Changes to a minibinder against a farnesoic acid O-methyl transferase domain-containing protein

The target is the farnesoic acid O-methyl transferase domain-containing protein from Hermetia illucens, possibly one domain of it.

Target sequence: MSKLATCNEFVTDSKECEHYFPLDYMKNYRSEKYSLYFKLYVFSYHDANLVLSNTKSGADCRVVIGGWSNTLSVLHCNGKDLDKTSIKNITSPMWPIPVVIRQTVCGWLDISIPGIAEPLLTANVGNLNFNYICLFAYGSTNRWFYNCTEEEDNFYESRSNNCTIFSEFRRIEGSQTKKQSDNCNN

Starting minibinder: MISEEEKREIAEAVDEHYDEMMENGDDDEDFSKAIEIQVGAAFSFMGDTVEAGKEFGREVAEEVIRRKNQ

In silico complex, binder last:
Amino acid sequence: MSKLATCNEFVTDSKECEHYFPLDYMKNYRSEKYSLYFKLYVFSYHDANLVLSNTKSGADCRVVIGGWSNTLSVLHCNGKDLDKTSIKNITSPMWPIPVVIRQTVCGWLDISIPGIAEPLLTANVGNLNFNYICLFAYGSTNRWFYNCTEEEDNFYESRSNNCTIFSEFRRIEGSQTKKQSDNCNN
Amino acid sequence: MISEEEKREIAEAVDEHYDEMMENGDDDEDFSKAIEIQVGAAFSFMGDTVEAGKEFGREVAEEVIRRKNQ
Repeated sequence: MSKLATCNEFVTDSKECEHYFPLDYMKNYRSEKYSLYFKLYVFSYHDANLVLSNTKSGADCRVVIGGWSNTLSVLHCNGKDLDKTSIKNITSPMWPIPVVIRQTVCGWLDISIPGIAEPLLTANVGNLNFNYICLFAYGSTNRWFYNCTEEEDNFYESRSNNCTIFSEFRRIEGSQTKKQSDNCNN
Repeated sequence: MISEEEKREIAEAVDEHYDEMMENGDDDEDFSKAIEIQVGAAFSFMGDTVEAGKEFGREVAEEVIRRKNQ
């Protein structure tokens, strides 16, 4: 719980997007593979909802996590359901559920939850460019946490653990990053 | 690493979550799957691994199911 004290908190029960946050002001990790990469945490009984948009008033993609009384998750972009997953009871009001959002430079958008091996929702969204995120709800109060300080020891894997943060940064920044795994048609 | 006190708090919350899920029409299999996923994710937030969380979640869920079905 002390990690949540490092985060910004946003609490909402609104069923519509009312507050857009610029993604440039979040801890968004960009690289030659990813145009978007950041993490949120949420406490919710159901319907942990968000929008990714190019503008402050748009809704280019809508993501419903644990909709329909926590039974179905949907990725809806440009008027179409691009993916859905019927894993029940994926959100919880009892503990923070991490939500990882990534977009590859080739347009693959992933919504992942670390307890699930595959992305919860994934689709190619083409050249959609997201500058804003809106966090909202439907029928429950959601507590969102963002911009949290992540410790090296909290990286799952590997971690680099990093025995030090400098080692981890060098490996991430270094040109030693293998390129073969970032093929846009993967 | 998650502490023993934190594990106890999670196990207590899981027990309460069972009653809520059954009231909503879920069954024991739904419960076991949900707890494994949720606790795996929660462990990762608390500085442990997803796999350790999944293992603990499975153990707690099995114990809760056993006690609730006595």

Structures and binding effects here are model predictions, and experiments might show something different.

The first mutant carried D48N, in a binder loop. The model gave no dependable placement of the starting design on the target, so no contacts could be assigned to Asp48. The change was predicted to be tolerated, with affinity about level, and the parent sequence stayed as it was. Asn48 had no dependable placement either. The swap removes a negative charge but keeps a polar side chain of similar size, and the contacts cannot say more.

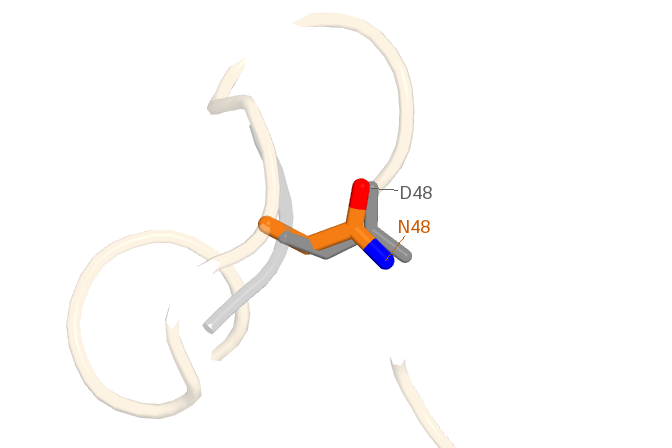
Close-up of D48N, with the old side chain in gray and the new one in orange; no target residue is close enough to be drawn. In every panel, a dashed line is a polar contact in that particular model; only those that persist from model to model count as bonds in the text.

D48V put a hydrophobic side chain at the same loop position, where Asp48 still had no contacts that could be trusted. Predicted affinity was again about the same, and the change was not carried forward. Val48 could not be placed reliably on the target. Losing both charge and polarity made little predicted difference, which suggests that this position matters little to binding.

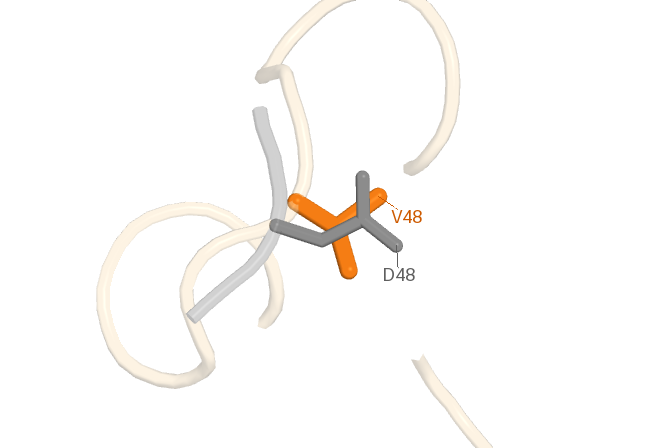
Close-up of D48V; no target residue is close enough to be drawn.

A42V enlarged a small side chain in the binder's second helix. As before, nothing reliable could be said about what Ala42 touched. The mutant was predicted to be strongly advantageous and became the new parent sequence. The model now placed the binder with Val42 against the target's Trp95. The likely reason is that valine offers more hydrophobic surface to this large aromatic residue than alanine does.

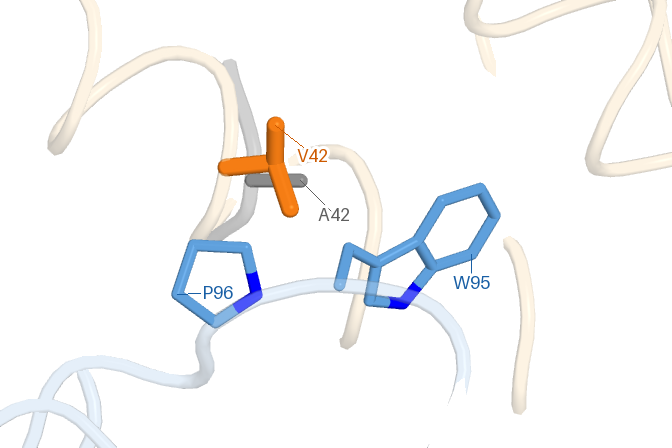
Close-up of A42V, with the target's Trp95 and Pro96 in blue.

V50M was made in the third helix, where Val50 rested against the target's Pro114. Predicted affinity was lower, so valine was kept. The mutant had no dependable pose, which leaves the contacts of Met50 unknown. Methionine is longer and more flexible than valine, and may suit the space beside this proline less well, but that is only an inference.

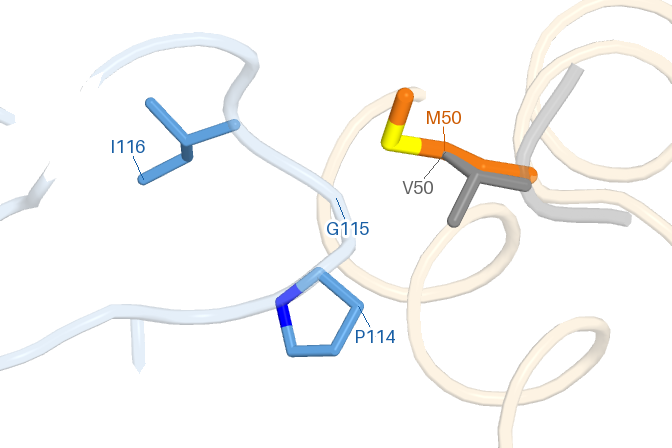
Close-up of V50M, with the target's Pro114, Gly115 and Ile116.

V39L changed another second-helix residue, one whose valine already lay against the target's Trp95. The change was predicted to be advantageous, and Leu39 joined the parent sequence. Leucine kept the contact with Trp95, and the binder's Gln38 gained a hydrogen bond to the target's Ser92. Leucine's extra hydrophobic bulk probably suits the tryptophan, though the new bond next door may also have contributed.

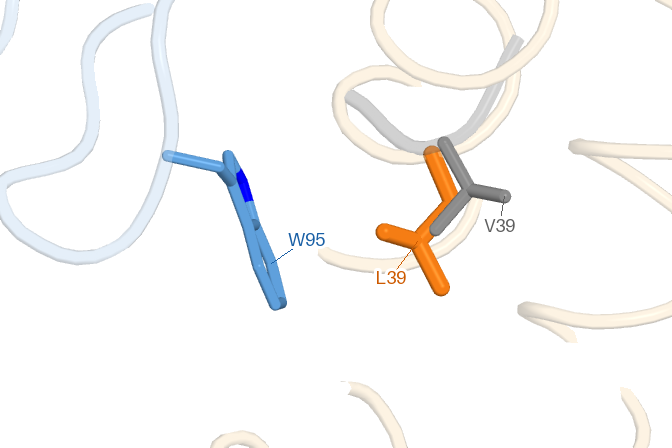
Close-up of V39L, with the target's Trp95.

F45M replaced an aromatic residue in the second helix. Phe45 touched the target's Met1, Lys3, Leu4, Tyr41 and Pro96. Predicted affinity was higher, and methionine was carried forward. Met45 kept Met1, Tyr41 and Pro96 but gave up Lys3 and Leu4, while a salt bridge between the binder's Asp26 and the target's Lys88 disappeared. Fewer contacts do not explain a gain. Methionine's flexibility may have eased the fit, but the model does not show this directly.

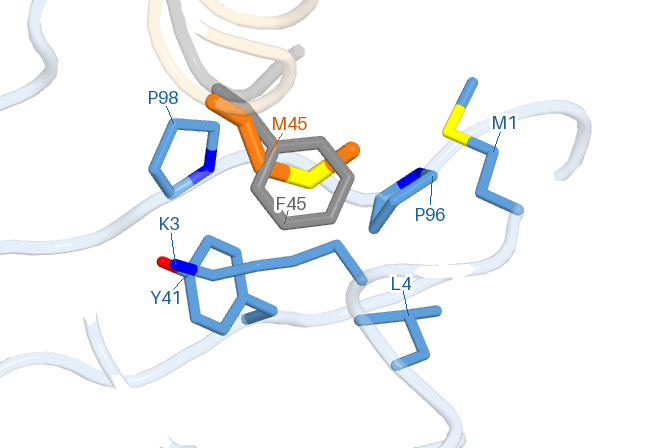
Close-up of F45M, with the target's Met1, Lys3, Leu4, Tyr41, Pro96 and Pro98.

A34Y placed a large aromatic residue in the second helix, where Ala34 lay against the target's Asn89. It was predicted to be severely damaging, and alanine stayed. Tyr34 still met Asn89 and even formed a hydrogen bond to the backbone of the target's Thr91. Meanwhile, Gln38 exchanged its bond to Ser92 for one to the backbone of Ile90. The likely problem is tyrosine's size, which the added hydrogen bonds apparently did not offset.

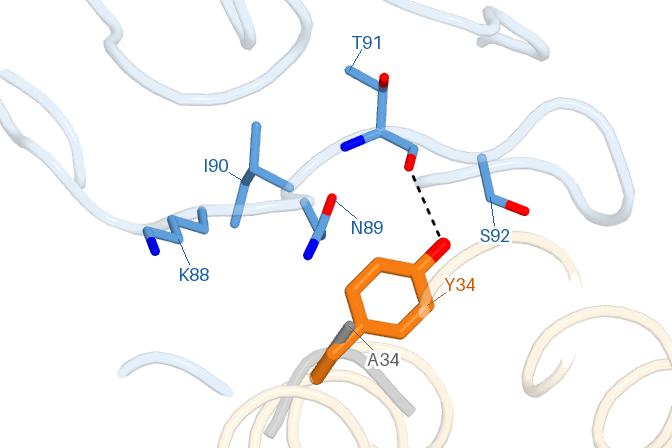
Close-up of A34Y, with the target's Lys88, Asn89, Ile90, Thr91 and Ser92.

I37L exchanged two hydrophobic side chains of equal size but different shape. Ile37, in the second helix, touched the target's Ile116. The mutant had higher predicted affinity and became the parent sequence. Leu37 kept Ile116 and added the target's Ile90, and the salt bridge from Asp26 to Lys88 returned. Wider hydrophobic contact is a plausible reason, although the restored charge pairing could have helped too.

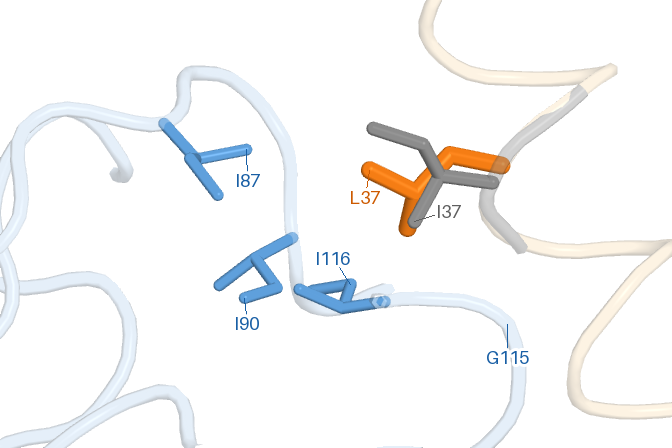
Close-up of I37L, with the target's Ile87, Ile90, Gly115 and Ile116.

E20L replaced a charged residue in the first helix with a hydrophobic one. Glu20 made only marginal contact with the target's Tyr45. The change was predicted to be advantageous and was carried forward. Leu20 lay firmly against Tyr45 and Met94, while Asp26 lost a hydrogen bond to Asn89 and Leu37 lost its contact with Ile90. A hydrophobic side chain probably suits this aromatic and methionine surface better than a negative charge, enough to outweigh those losses.

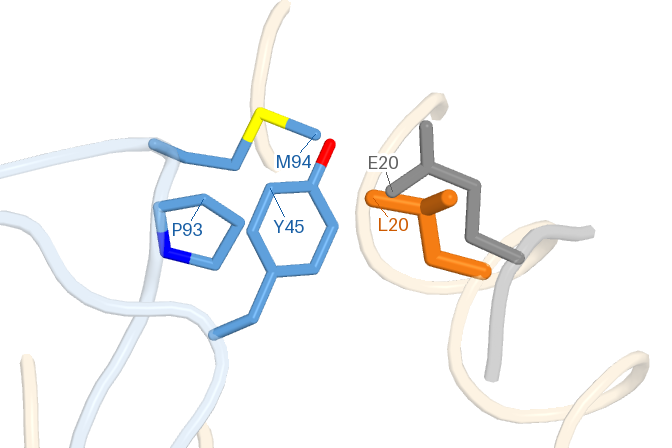
Close-up of E20L, with the target's Tyr45, Pro93 and Met94.

A13L enlarged a first-helix residue that touched the target's Trp95. Predicted affinity was about unchanged, and alanine was retained. Leu13 kept Trp95 and added Met94, and the binder's Ala41 gained Ile116. Against that, Ile10 and Val42 both lost Met1, and Lys54 lost its hydrogen bond to the backbone of Gly115. The extra hydrophobic contact may simply have been cancelled by these losses.

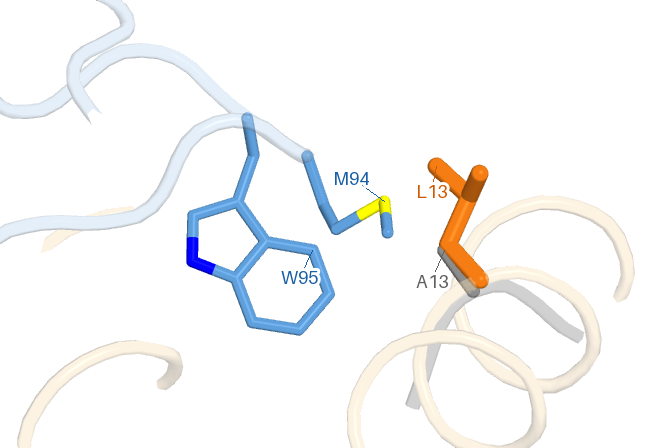
Close-up of A13L, with the target's Met94 and Trp95.

D26N removed a negative charge from the loop between the first two helices. Asp26 had only slight contact with the target's Lys88 and Asn89. The mutant was predicted to be tolerated, with no clear gain, so the parent sequence did not change. Asn26 formed a hydrogen bond to Asn89. That bond may have made up for the lost attraction between Asp26 and the positive Lys88.

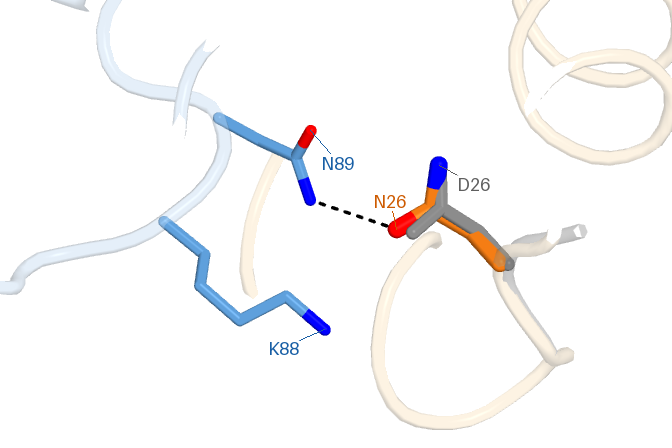
Close-up of D26N, with the target's Lys88 and Asn89.

V42W returned to the second-helix position where valine touched the target's Met1 and Trp95. Predicted affinity was far lower, and valine stayed. Trp42 touched Met1 and Pro96 but no longer Trp95. Around it, Gln38 gained contact with Ser92, Ala41 moved from Pro98 to Ile116, Ile10 lost Met1, and Lys54 lost its hydrogen bond to the backbone of Gly115. Tryptophan is probably too bulky here, whereas valine fits.

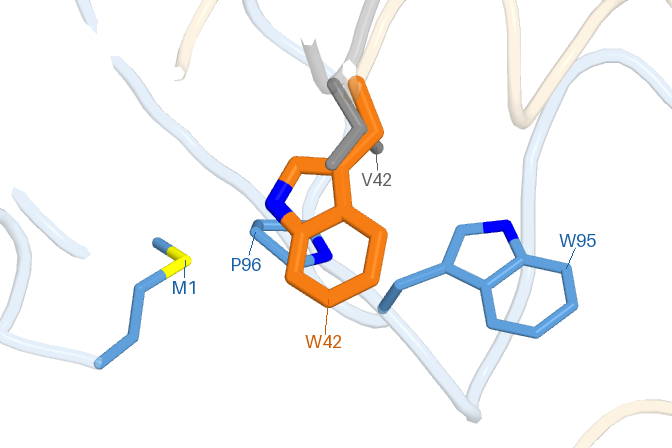
Close-up of V42W, with the target's Met1, Trp95 and Pro96.

L39K put a positive charge in the second helix where leucine lay against the target's Trp95. The change was predicted to be severely damaging and was dropped. Lys39 still touched Trp95, while Leu37 gained Ile90 and Met45 gained Leu4. The binder's Ile10, however, lost both Met1 and Trp95. A charged side chain is probably a poor replacement for a hydrophobic one at this position, even with the contact to Trp95 kept.

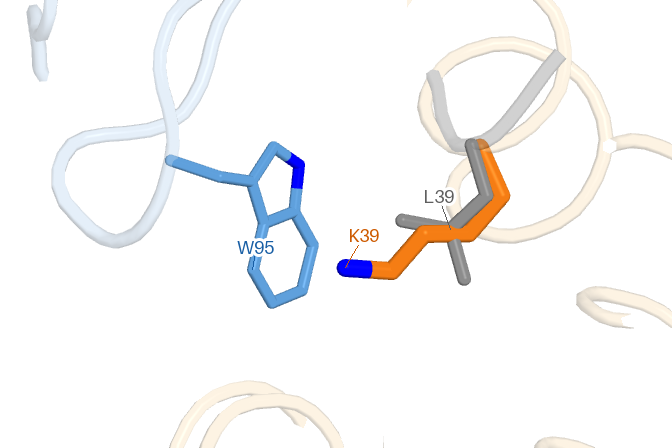
Close-up of L39K, with the target's Trp95.

D48N was then tested again, now on the improved parent sequence, in which Asp48 had no lasting contact with the target. Once more it was predicted to be tolerated, and aspartate was kept. Asn48 made no steady contact either. Elsewhere, Ala41 exchanged Pro98 for Ile116, Val50 lost Gly115, and Lys54 lost its hydrogen bond to the backbone of Gly115. Those shifts came with no clear change in predicted affinity.

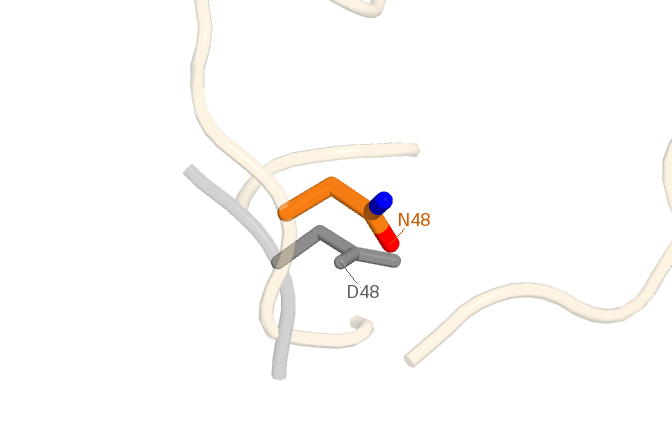
Close-up of D48N on the improved parent sequence; no target residue is close enough to be drawn.

D30S removed a charge near the start of the second helix, where Asp30 formed a salt bridge with the target's Lys88. Predicted affinity hardly moved, and the parent sequence was left alone. Ser30 made only slight contact with Asn89. The salt bridge therefore seems to add little to predicted binding, perhaps because it lies among many other contacts.

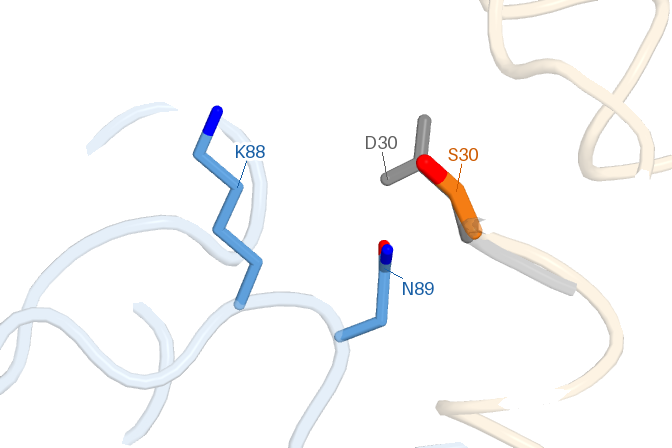
Close-up of D30S, with the target's Lys88 and Asn89.

D26P brought a rigid residue into the loop position that had slight contact with the target's Lys88 and Asn89. It was predicted to be severely damaging, and aspartate stayed. Pro26 kept a slight contact with Asn89, but Ile10 lost Met1 and Trp95, and Asp30 lost its salt bridge with Lys88. Since asparagine was tolerated here, lost charge is an unlikely cause; proline's rigidity may have disturbed the loop.

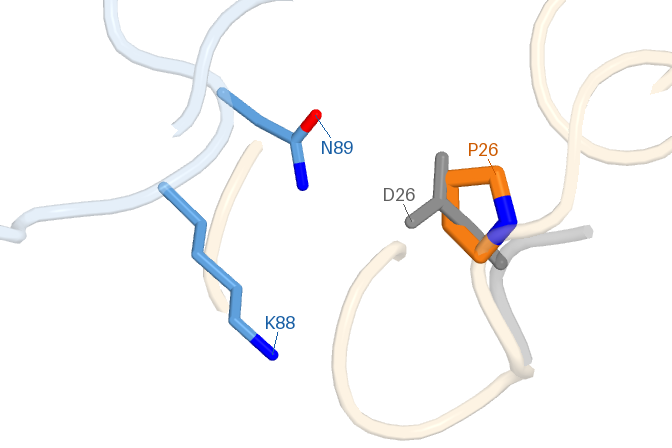
Close-up of D26P, with the target's Lys88 and Asn89.

Q38F replaced a polar second-helix residue with an aromatic one. Gln38 formed hydrogen bonds to Trp95 and to the backbone of Asn89 and Thr91, and also lay against Trp95 and Ile97, all on the target. Predicted affinity was far lower, and glutamine was kept. Phe38 touched Asn89, Ile90, Thr91, Ser92, Trp95 and Ile97, but Ile10 lost Met1 and Trp95, and Leu39 lost Trp95. Phenylalanine's side chain cannot form glutamine's hydrogen bonds, and broader contact apparently did not compensate.

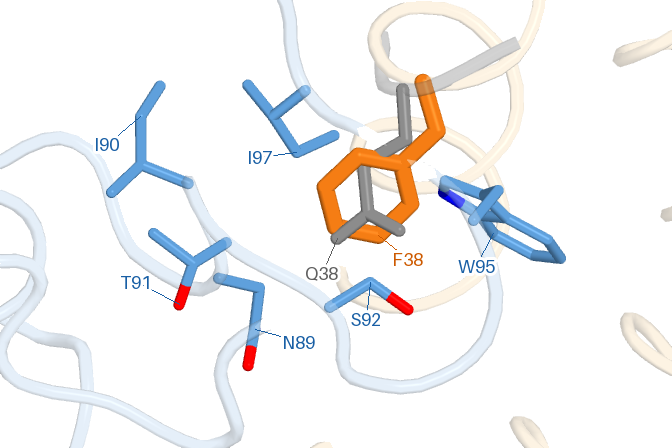
Close-up of Q38F, with the target's Asn89, Ile90, Thr91, Ser92, Trp95 and Ile97.

The best design was the parent sequence after E20L, which combines E20L + I37L + V39L + A42V + F45M. Its predicted affinity is far higher than that of the starting design, and its modelled pose is confident.

Final minibinder: MISEEEKREIAEAVDEHYDLMMENGDDDEDFSKAIELQLGAVFSMMGDTVEAGKEFGREVAEEVIRRKNQ

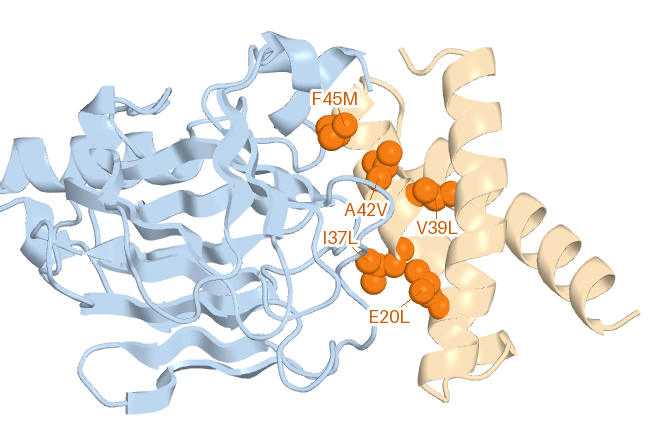
The whole final complex, with the target in pale blue, the binder in pale orange, and the side chains that differ from the start as orange spheres.

The predictions favor a binder that surrounds the target's Trp95 with well-sized hydrophobic side chains. Position 39 favors leucine over valine and disfavors lysine; position 42 favors valine over both alanine and tryptophan. Nearby, methionine is preferred to phenylalanine at 45, and leucine to isoleucine at 37, facing Ile116. Leucine at 20 suits Tyr45 and Met94 better than glutamate. Position 38 needs a polar side chain such as glutamine, which can hydrogen-bond to the target's loop, and position 34 should stay small. Valine is the better choice at 50.

Other positions are more forgiving. Position 13 accepts alanine or leucine, position 30 does not depend on its salt bridge, and position 48 accepts every residue tried. Position 26 tolerates asparagine but not proline. The main things to avoid are excess bulk at 34 and 42, charge at 39, and loss of glutamine's hydrogen bonds at 38.